The target is peptide deformylase from Pseudomonadota: MAILKVLSVPDPRLKIKAQPIEKVDLPARRLMDDLLETMYATEGVGLAATQVGIHQRIIVVDGSETDKPAPLKLANPELLWISEESALMPEACLSIPGQYADVQRFTRIKFRYLDEHNAMIEREASGLLAQVIQHEIDHLNGILFIDRLSSLKRDILLRKAIKMGKTGKT

The starting design is a 68-residue minibinder: MDEDYTPEEREALEALKRQGPDGQRIYRRYRRIRYAARELGMDLEIVRERLARLLALLREGRPGVYFH

Predicted complex (target, then binder):
Amino acid sequence: MAILKVLSVPDPRLKIKAQPIEKVDLPARRLMDDLLETMYATEGVGLAATQVGIHQRIIVVDGSETDKPAPLKLANPELLWISEESALMPEACLSIPGQYADVQRFTRIKFRYLDEHNAMIEREASGLLAQVIQHEIDHLNGILFIDRLSSLKRDILLRKAIKMGKTGKT
Amino acid sequence: MDEDYTPEEREALEALKRQGPDGQRIYRRYRRIRYAARELGMDLEIVRERLARLLALLREGRPGVYFH
């Protein structure tokens, strides 16, 4: 298992739409393991393959709200249903260094994915798990959390993040 | 507190527990990351280096949920 380099703005690879995989084979499982290790090493609750320069539809998350971890490894994640209710939820991302914002997210979702055993799983989520699944699927579509803000706020945070990346400040 | 926590970790975690719901949220998050890192066989020093960042987020009033 390895710690991968997480890309930051303005790296254009963050904007590339990831492609579905046919199945979760050994290389895909290895990527899932590397993503999970990288996620924890960078104190994240989610990480998408897009953020490490791999344009496959693979994400890892840990949406636990207790002191016990609950990691999920997901290939081809797909929202099947979203609630009518949404709420502003605080987000920050290592790919946008030093920035955070409240982002409108659906409060409940149903989603489907292939797990690390190549089994199709269908689940419902709310709370942090729902939020992080939506955030990571956005990455697979080349969408950053600042892209969910007004264009003025997005541009301000983008410029600040690029400046922070050049100085090494986060 | 786990036996392999450093004195620095123990002190910071005890301070977090006393700082209300935001401090308790960061406390639980750090414990989750520590537990997961140990189960994955990760170098725990990598996780310890991030503790100062989590404390900084608390001081900024943004007891962060770090997505990536």

Every structure and binding outcome described here is predicted by computation, and none has been measured.

The first variant is Arg28→Phe, in the binder's second helix, where the arginine lies against the target's loop residues Thr66 and Asp67. The edit is expected to hurt, and the starting design remains the incumbent. The variant cannot be placed reliably on the target, so there are no new contacts to interpret. A rigid aromatic ring may be an awkward fit beside this polar loop.

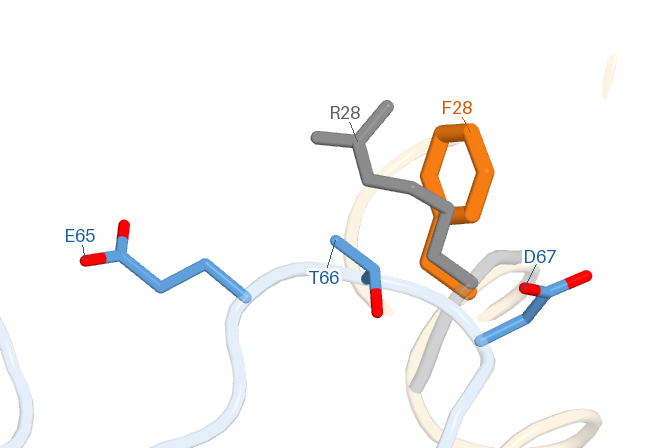
Arg28→Phe beside target Glu65, Thr66 and Asp67, with the old side chain in gray, the new one in orange and target residues in blue. Throughout, dashed lines are the polar contacts of just the one model drawn; some don't hold up in repeat predictions, and the text doesn't count them.

His68→Phe changes the binder's C-terminal residue. The histidine sits among the target's Thr42, Gly44, Leu47 and Leu94, and its backbone hydrogen-bonds to Gly46, Gln51, His135 and His139. The modelled interaction gets much stronger, and this variant becomes the incumbent. Phe68 moves into the pocket that binder Phe67 occupied, lined by target Val45, Glu91, Leu128, Gln131, Val132 and His135, and pairs its backbone with Ala92. Its neighbours rearrange too: binder Phe67 takes over the backbone bond to target Val45 from binder Tyr66, which now pairs with target Ala92. The gain may owe more to this new arrangement of the tail than to the ring itself.

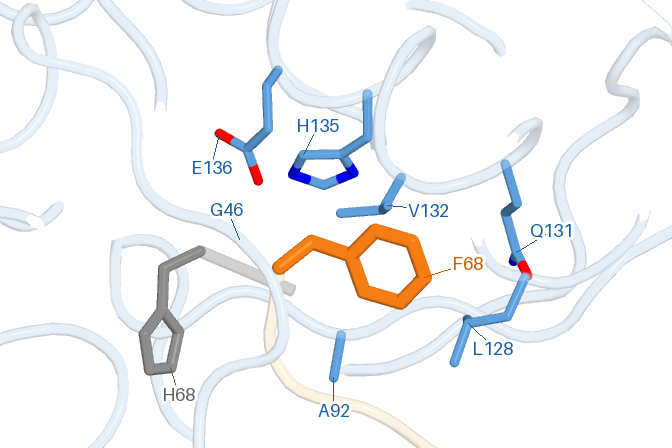
His68→Phe with target Gly46, Ala92, Leu128, Gln131, Val132 and His135.

Arg32→Tyr replaces a second-helix arginine that runs along the target loop from Ser64 to Pro69 and hydrogen-bonds to the backbone of Ser64 and Thr66. This is expected to hurt badly, and the edit is dropped. No dependable binding mode emerges. A guanidinium group on a flexible arm can donate to several carbonyls at once, which a single tyrosine hydroxyl probably cannot make up for.

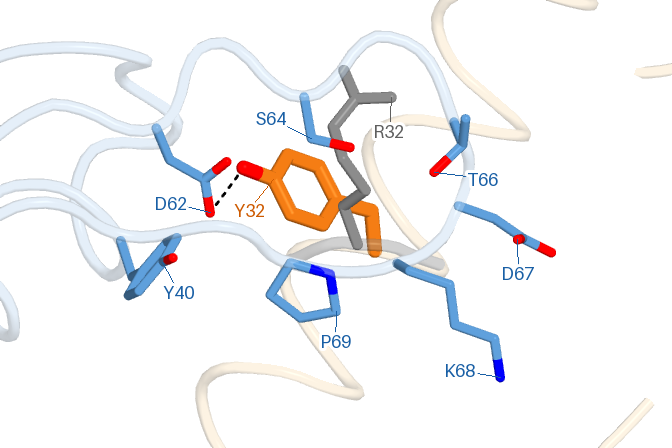
Arg32→Tyr with target Ser64, Thr66, Asp67, Lys68 and Pro69.

Arg29→Ala trims a residue of the same helix that, in the incumbent, only grazes target Glu43. The modelled interaction gets weaker, so Arg29 stays. The alanine has no lasting partner, and elsewhere the binder gives up contacts with target Ala41, Thr66 and Asp67 while gaining some with Tyr40 and Thr170. Perhaps the arginine's charge helps position the helix on an acidic surface even without close contact.

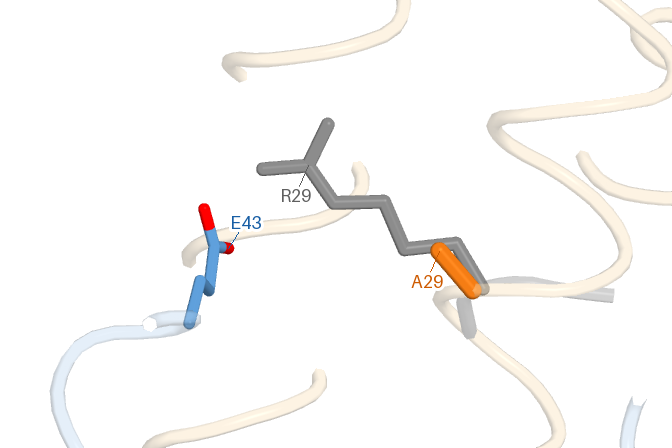
Arg29→Ala near target Glu43.

Phe68→Ile puts a branched aliphatic side chain in place of the ring in the target's Val45, Leu128 and Val132 pocket. The modelled interaction is essentially unchanged, and the incumbent keeps Phe68. Isoleucine no longer reaches target Val45 or Leu128, but it retains Glu91, Gln131, Val132, His135 and the Ala92 backbone pairing, and its backbone adds a hydrogen bond to His135. An aromatic ring appears unnecessary for holding the terminus here.

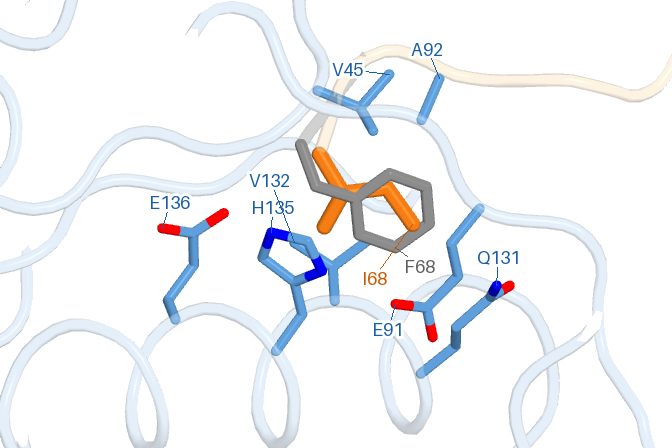
Phe68→Ile with target Val45, Glu91, Ala92, Gln131, Val132 and His135.

Arg50→Val/Phe67→Gln alters two parts of the binder. Arg50, in the third helix, touches target Glu43 and hydrogen-bonds to the Ala41 backbone. Phe67, in the tail, rests against target Glu43, Ala92 and Leu94 and pairs with the Val45 backbone. Together the edits make the modelled interaction much weaker, and neither is kept. The binder's placement becomes uncertain. Losing either a polar anchor or a hydrophobic one could be responsible, and this variant cannot separate them.

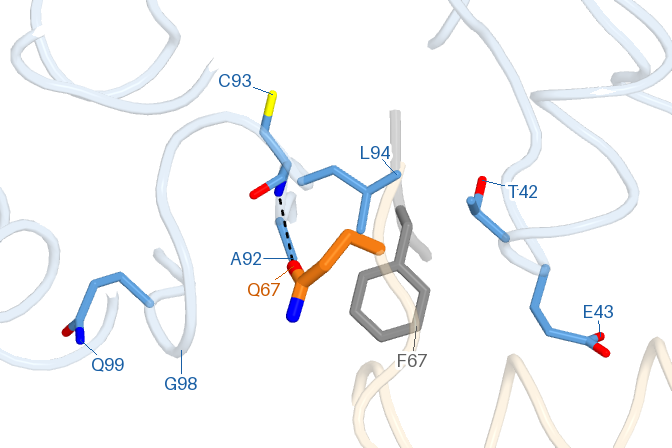
Phe67→Gln with target Thr42, Glu43, Ala92, Cys93 and Leu94.

Met42→Ala shortens a side chain in the loop between the binder's second and third helices, where methionine lies across Glu37, Tyr40 and Ala41 of a target helix. The edit is expected to hurt a great deal, and the incumbent stands. The prediction no longer settles on a trustworthy complex. Methionine probably supplies a pliable nonpolar surface that a lone methyl group is too small to replace.

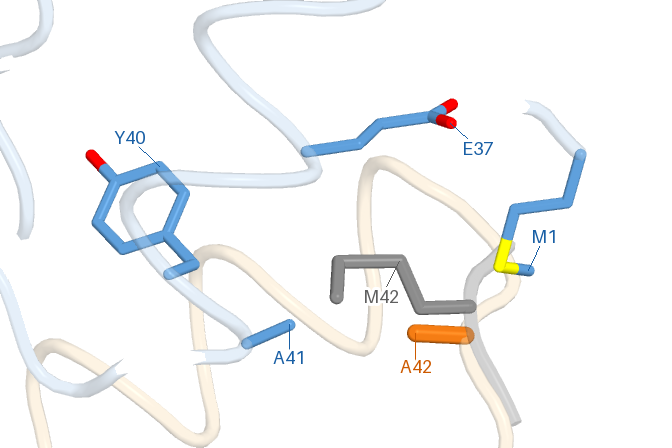
Met42→Ala, laid onto the earlier design's pose, with target Glu37, Tyr40 and Ala41.

Arg31→His changes a second-helix residue that forms a salt bridge with target Asp67. The modelled interaction gets weaker, and the arginine is retained. Histidine still touches Asp67, but the salt bridge disappears, as does the hydrogen bond from binder Arg28 to the target's Glu65 backbone. Being shorter and mostly neutral, histidine is likely a poorer partner for the carboxylate.

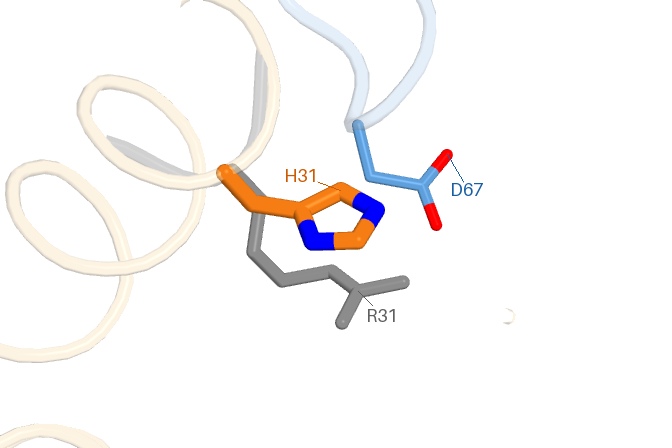
Arg31→His beside target Asp67.

One turn along the helix, Tyr35→Arg replaces a ring that leans on target Pro69. This edit is expected to help, and it joins Phe68 in the new incumbent. Arg35 preserves the Pro69 contact and also reaches target Asp67, forming a salt bridge with its side chain and a hydrogen bond with its backbone. Binder Arg32 loses some packing against target Thr66. The likely advantage is that arginine's aliphatic stem does the ring's job while its charged tip adds polar interactions.

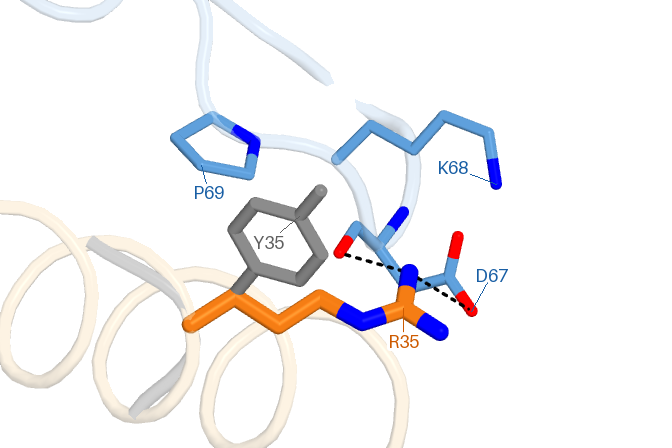
Tyr35→Arg with target Asp67, Lys68 and Pro69.

Arg50→His edits the third-helix arginine that contacts target Glu43 and the Ala41 backbone, this time on its own. It is expected to make little difference, and Arg50 stays. Histidine reproduces both the contact with Glu43 and the hydrogen bond to Ala41, which suggests that a hydrogen-bond donor can serve here without a full positive charge.

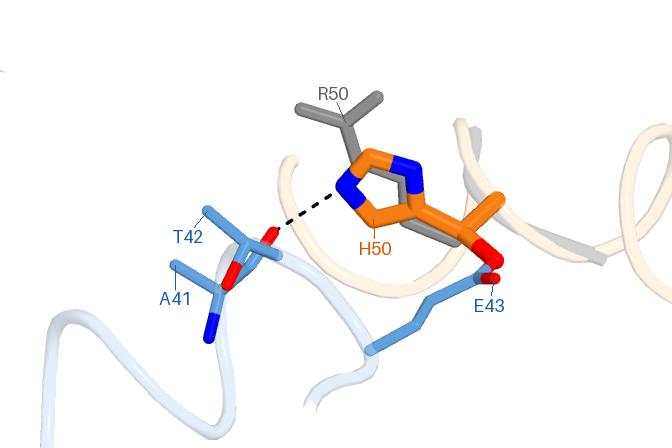
Arg50→His with target Ala41, Thr42 and Glu43.

Ile33→Val removes one carbon from a second-helix side chain that touches target Glu43. The modelled interaction holds about level, so the edit is not carried forward. Valine contacts both Tyr40 and Glu43 on the target. Among other shifts, binder Arg29 gains a salt bridge to target Glu43, while binder Phe68 loses a backbone bond to target Leu94. These gains and losses plausibly cancel.

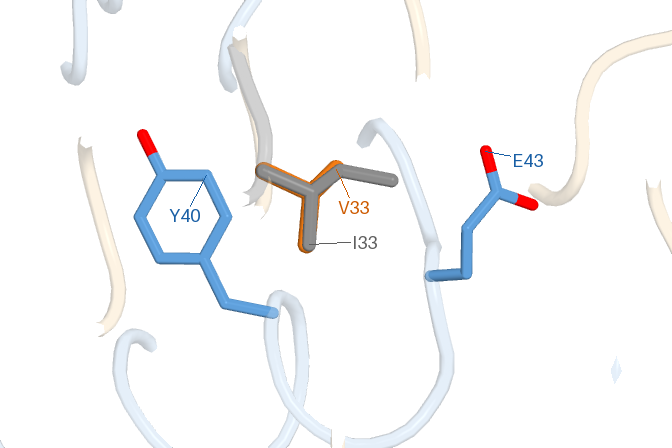
Ile33→Val with target Tyr40 and Glu43.

Glu60→Asp shortens an acidic residue in the binder's third helix that has no persistent contact with the target. No appreciable effect is expected, and the incumbent is unchanged. Aspartate also stays clear of the target and carries the same charge, so there is presumably little for the interface to register.

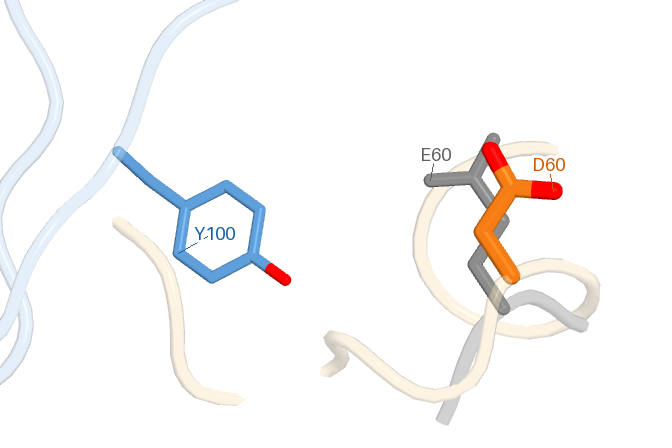
Glu60→Asp with target Tyr100.

Arg32→Trp/Leu57→Val replaces the arginine bonded to the target's Ser64 and Thr66 backbone, along with a third-helix leucine that has no regular target partner. The modelled interaction gets far weaker, and both edits are discarded. The complex is too uncertain to yield contacts. The earlier tyrosine result makes the loss of Arg32 the likelier cause, although a contribution from Val57 cannot be excluded.

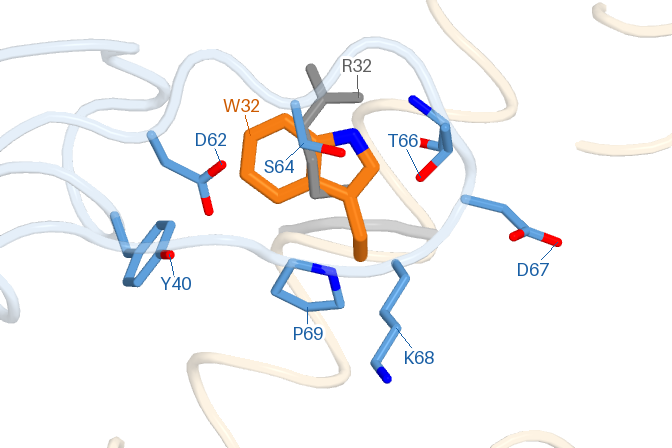
Arg32→Trp with target Ser64, Thr66, Asp67, Lys68 and Pro69.

Phe68→Asn places a short amide at the binder's terminus, where phenylalanine fills the pocket around target Val132 and pairs with the Ala92 and Leu94 backbones. The edit is expected to hurt, and Phe68 is kept. Asparagine returns to roughly the site of the original histidine, hydrogen-bonding to target Thr42 and, through its backbone, to Gly46, Gln51, His135 and His139. Binder Tyr66 likewise reverts to pairing with target Val45. This supports the idea that the tail's original arrangement is the less favorable one, despite its hydrogen bonds.

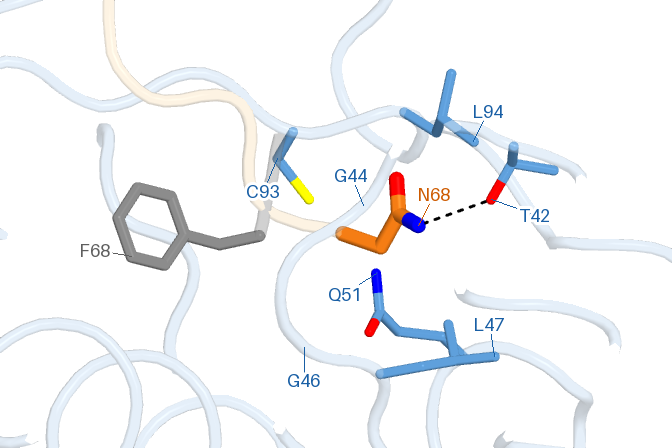
Phe68→Asn with target Thr42, Gly46, Leu47, Gln51 and Leu94.

Arg35→Pro exchanges the second-helix arginine that engages target Asp67 and Pro69. The result is a much weaker modelled interaction, and the incumbent stands. No credible docked position is found. Proline cannot make the salt bridge and also lacks the backbone NH that a helix relies on, so it may disturb the neighbouring contact residues as well.

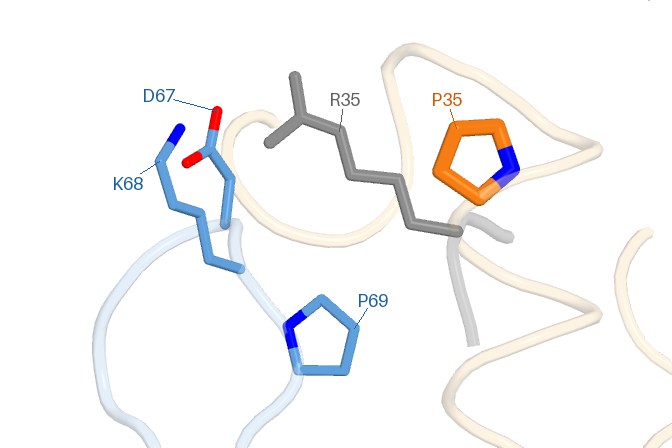
Arg35→Pro, laid onto the earlier design's pose, with target Asp67, Lys68 and Pro69.

Pro63→Ala/Phe68→Gln combines two edits in the binder's tail. The proline has no sustained target contact, while the phenylalanine occupies the pocket formed by target Val45, Glu91, Leu128, Gln131, Val132 and His135. The modelled interaction gets stronger, and both edits enter the incumbent. Ala63 remains off the target. Gln68 stays at the phenylalanine's site, keeping the backbone pairing with target Ala92 but otherwise touching only Val132 and His135. These contacts do not explain the gain. Removing the proline might let the tail settle more comfortably, or glutamine might suit the partly polar pocket, but neither edit can be credited alone.

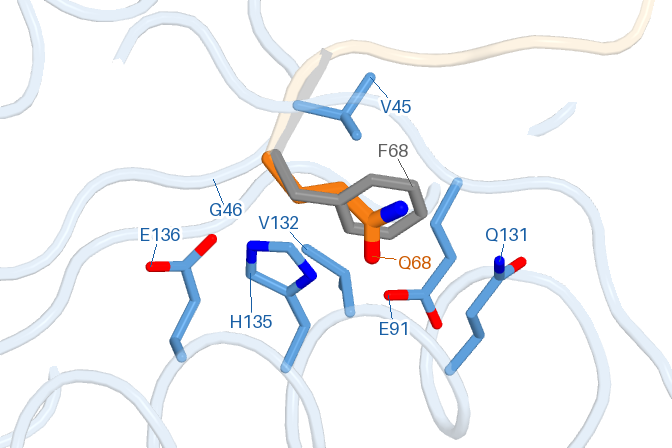
Phe68→Gln with target Val45, Glu91, Gln131, Val132, His135 and Glu136.

Arg28→Leu replaces the arginine that lies along target Thr66 and Asp67 and now also hydrogen-bonds to the Glu65 backbone. The modelled interaction is about the same, and Arg28 is retained. Leucine keeps only the contact with Asp67, so the charge and hydrogen bond seem dispensable here. That fits a problem of shape with the earlier phenylalanine, although the two edits are made in different backgrounds.

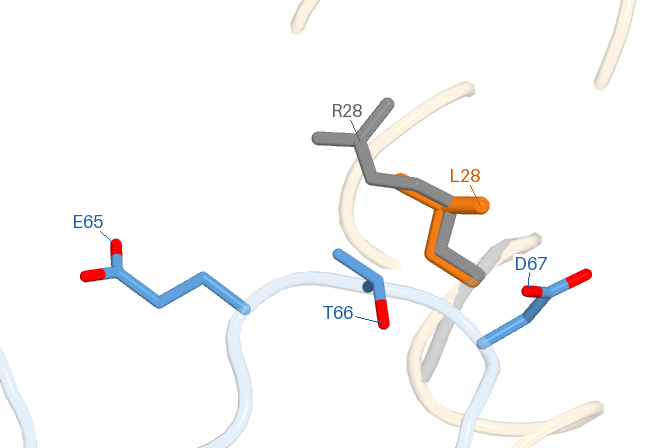
Arg28→Leu beside target Glu65, Thr66 and Asp67.

The best design overall carries Tyr35→Arg/Pro63→Ala/His68→Gln. Its modelled interaction is much stronger than that of the starting design, and its interface is predicted with confidence.

Its sequence is: MDEDYTPEEREALEALKRQGPDGQRIYRRYRRIRRAARELGMDLEIVRERLARLLALLREGRAGVYFQ

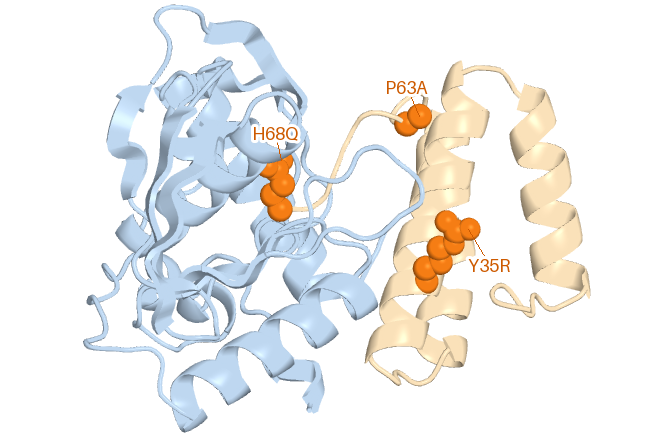
The whole final complex, with the target in pale blue, the binder in pale orange and the side chains that differ from the start as orange spheres.

Against this target, the predictions favor a helix that presents arginines to the target loop from Ser64 to Pro69. Binder Arg31 and Arg35 form salt bridges with target Asp67, and binder Arg32 holds the loop's backbone. Histidine at binder position 31, aromatics at 32 and proline at 35 are best avoided, as is cutting Arg29 back to alanine. Position 28 accepts arginine or leucine, while phenylalanine fares worse.

Around target Tyr40 and Ala41, they favor a substantial nonpolar side chain such as binder Met42, where alanine is costly. Near target Glu43 there is more latitude: binder position 33 takes isoleucine or valine, and position 50 takes arginine or histidine, both able to bond to the target's Ala41 backbone. Valine at 50 combined with glutamine at 67 is strongly disfavored.

In the tail, the predictions favor binder Tyr66 and residue 68 pairing with the backbone of target Ala92, and binder Phe67 pairing with target Val45, so that the terminal side chain lies by target Val132 and His135. Phenylalanine, isoleucine and glutamine at 68 all support that arrangement, with glutamine doing best in the company of Ala63. Histidine and asparagine settle toward target Thr42 and fare worse, so where the terminal residue seats the tail appears to matter more than how hydrophobic it is.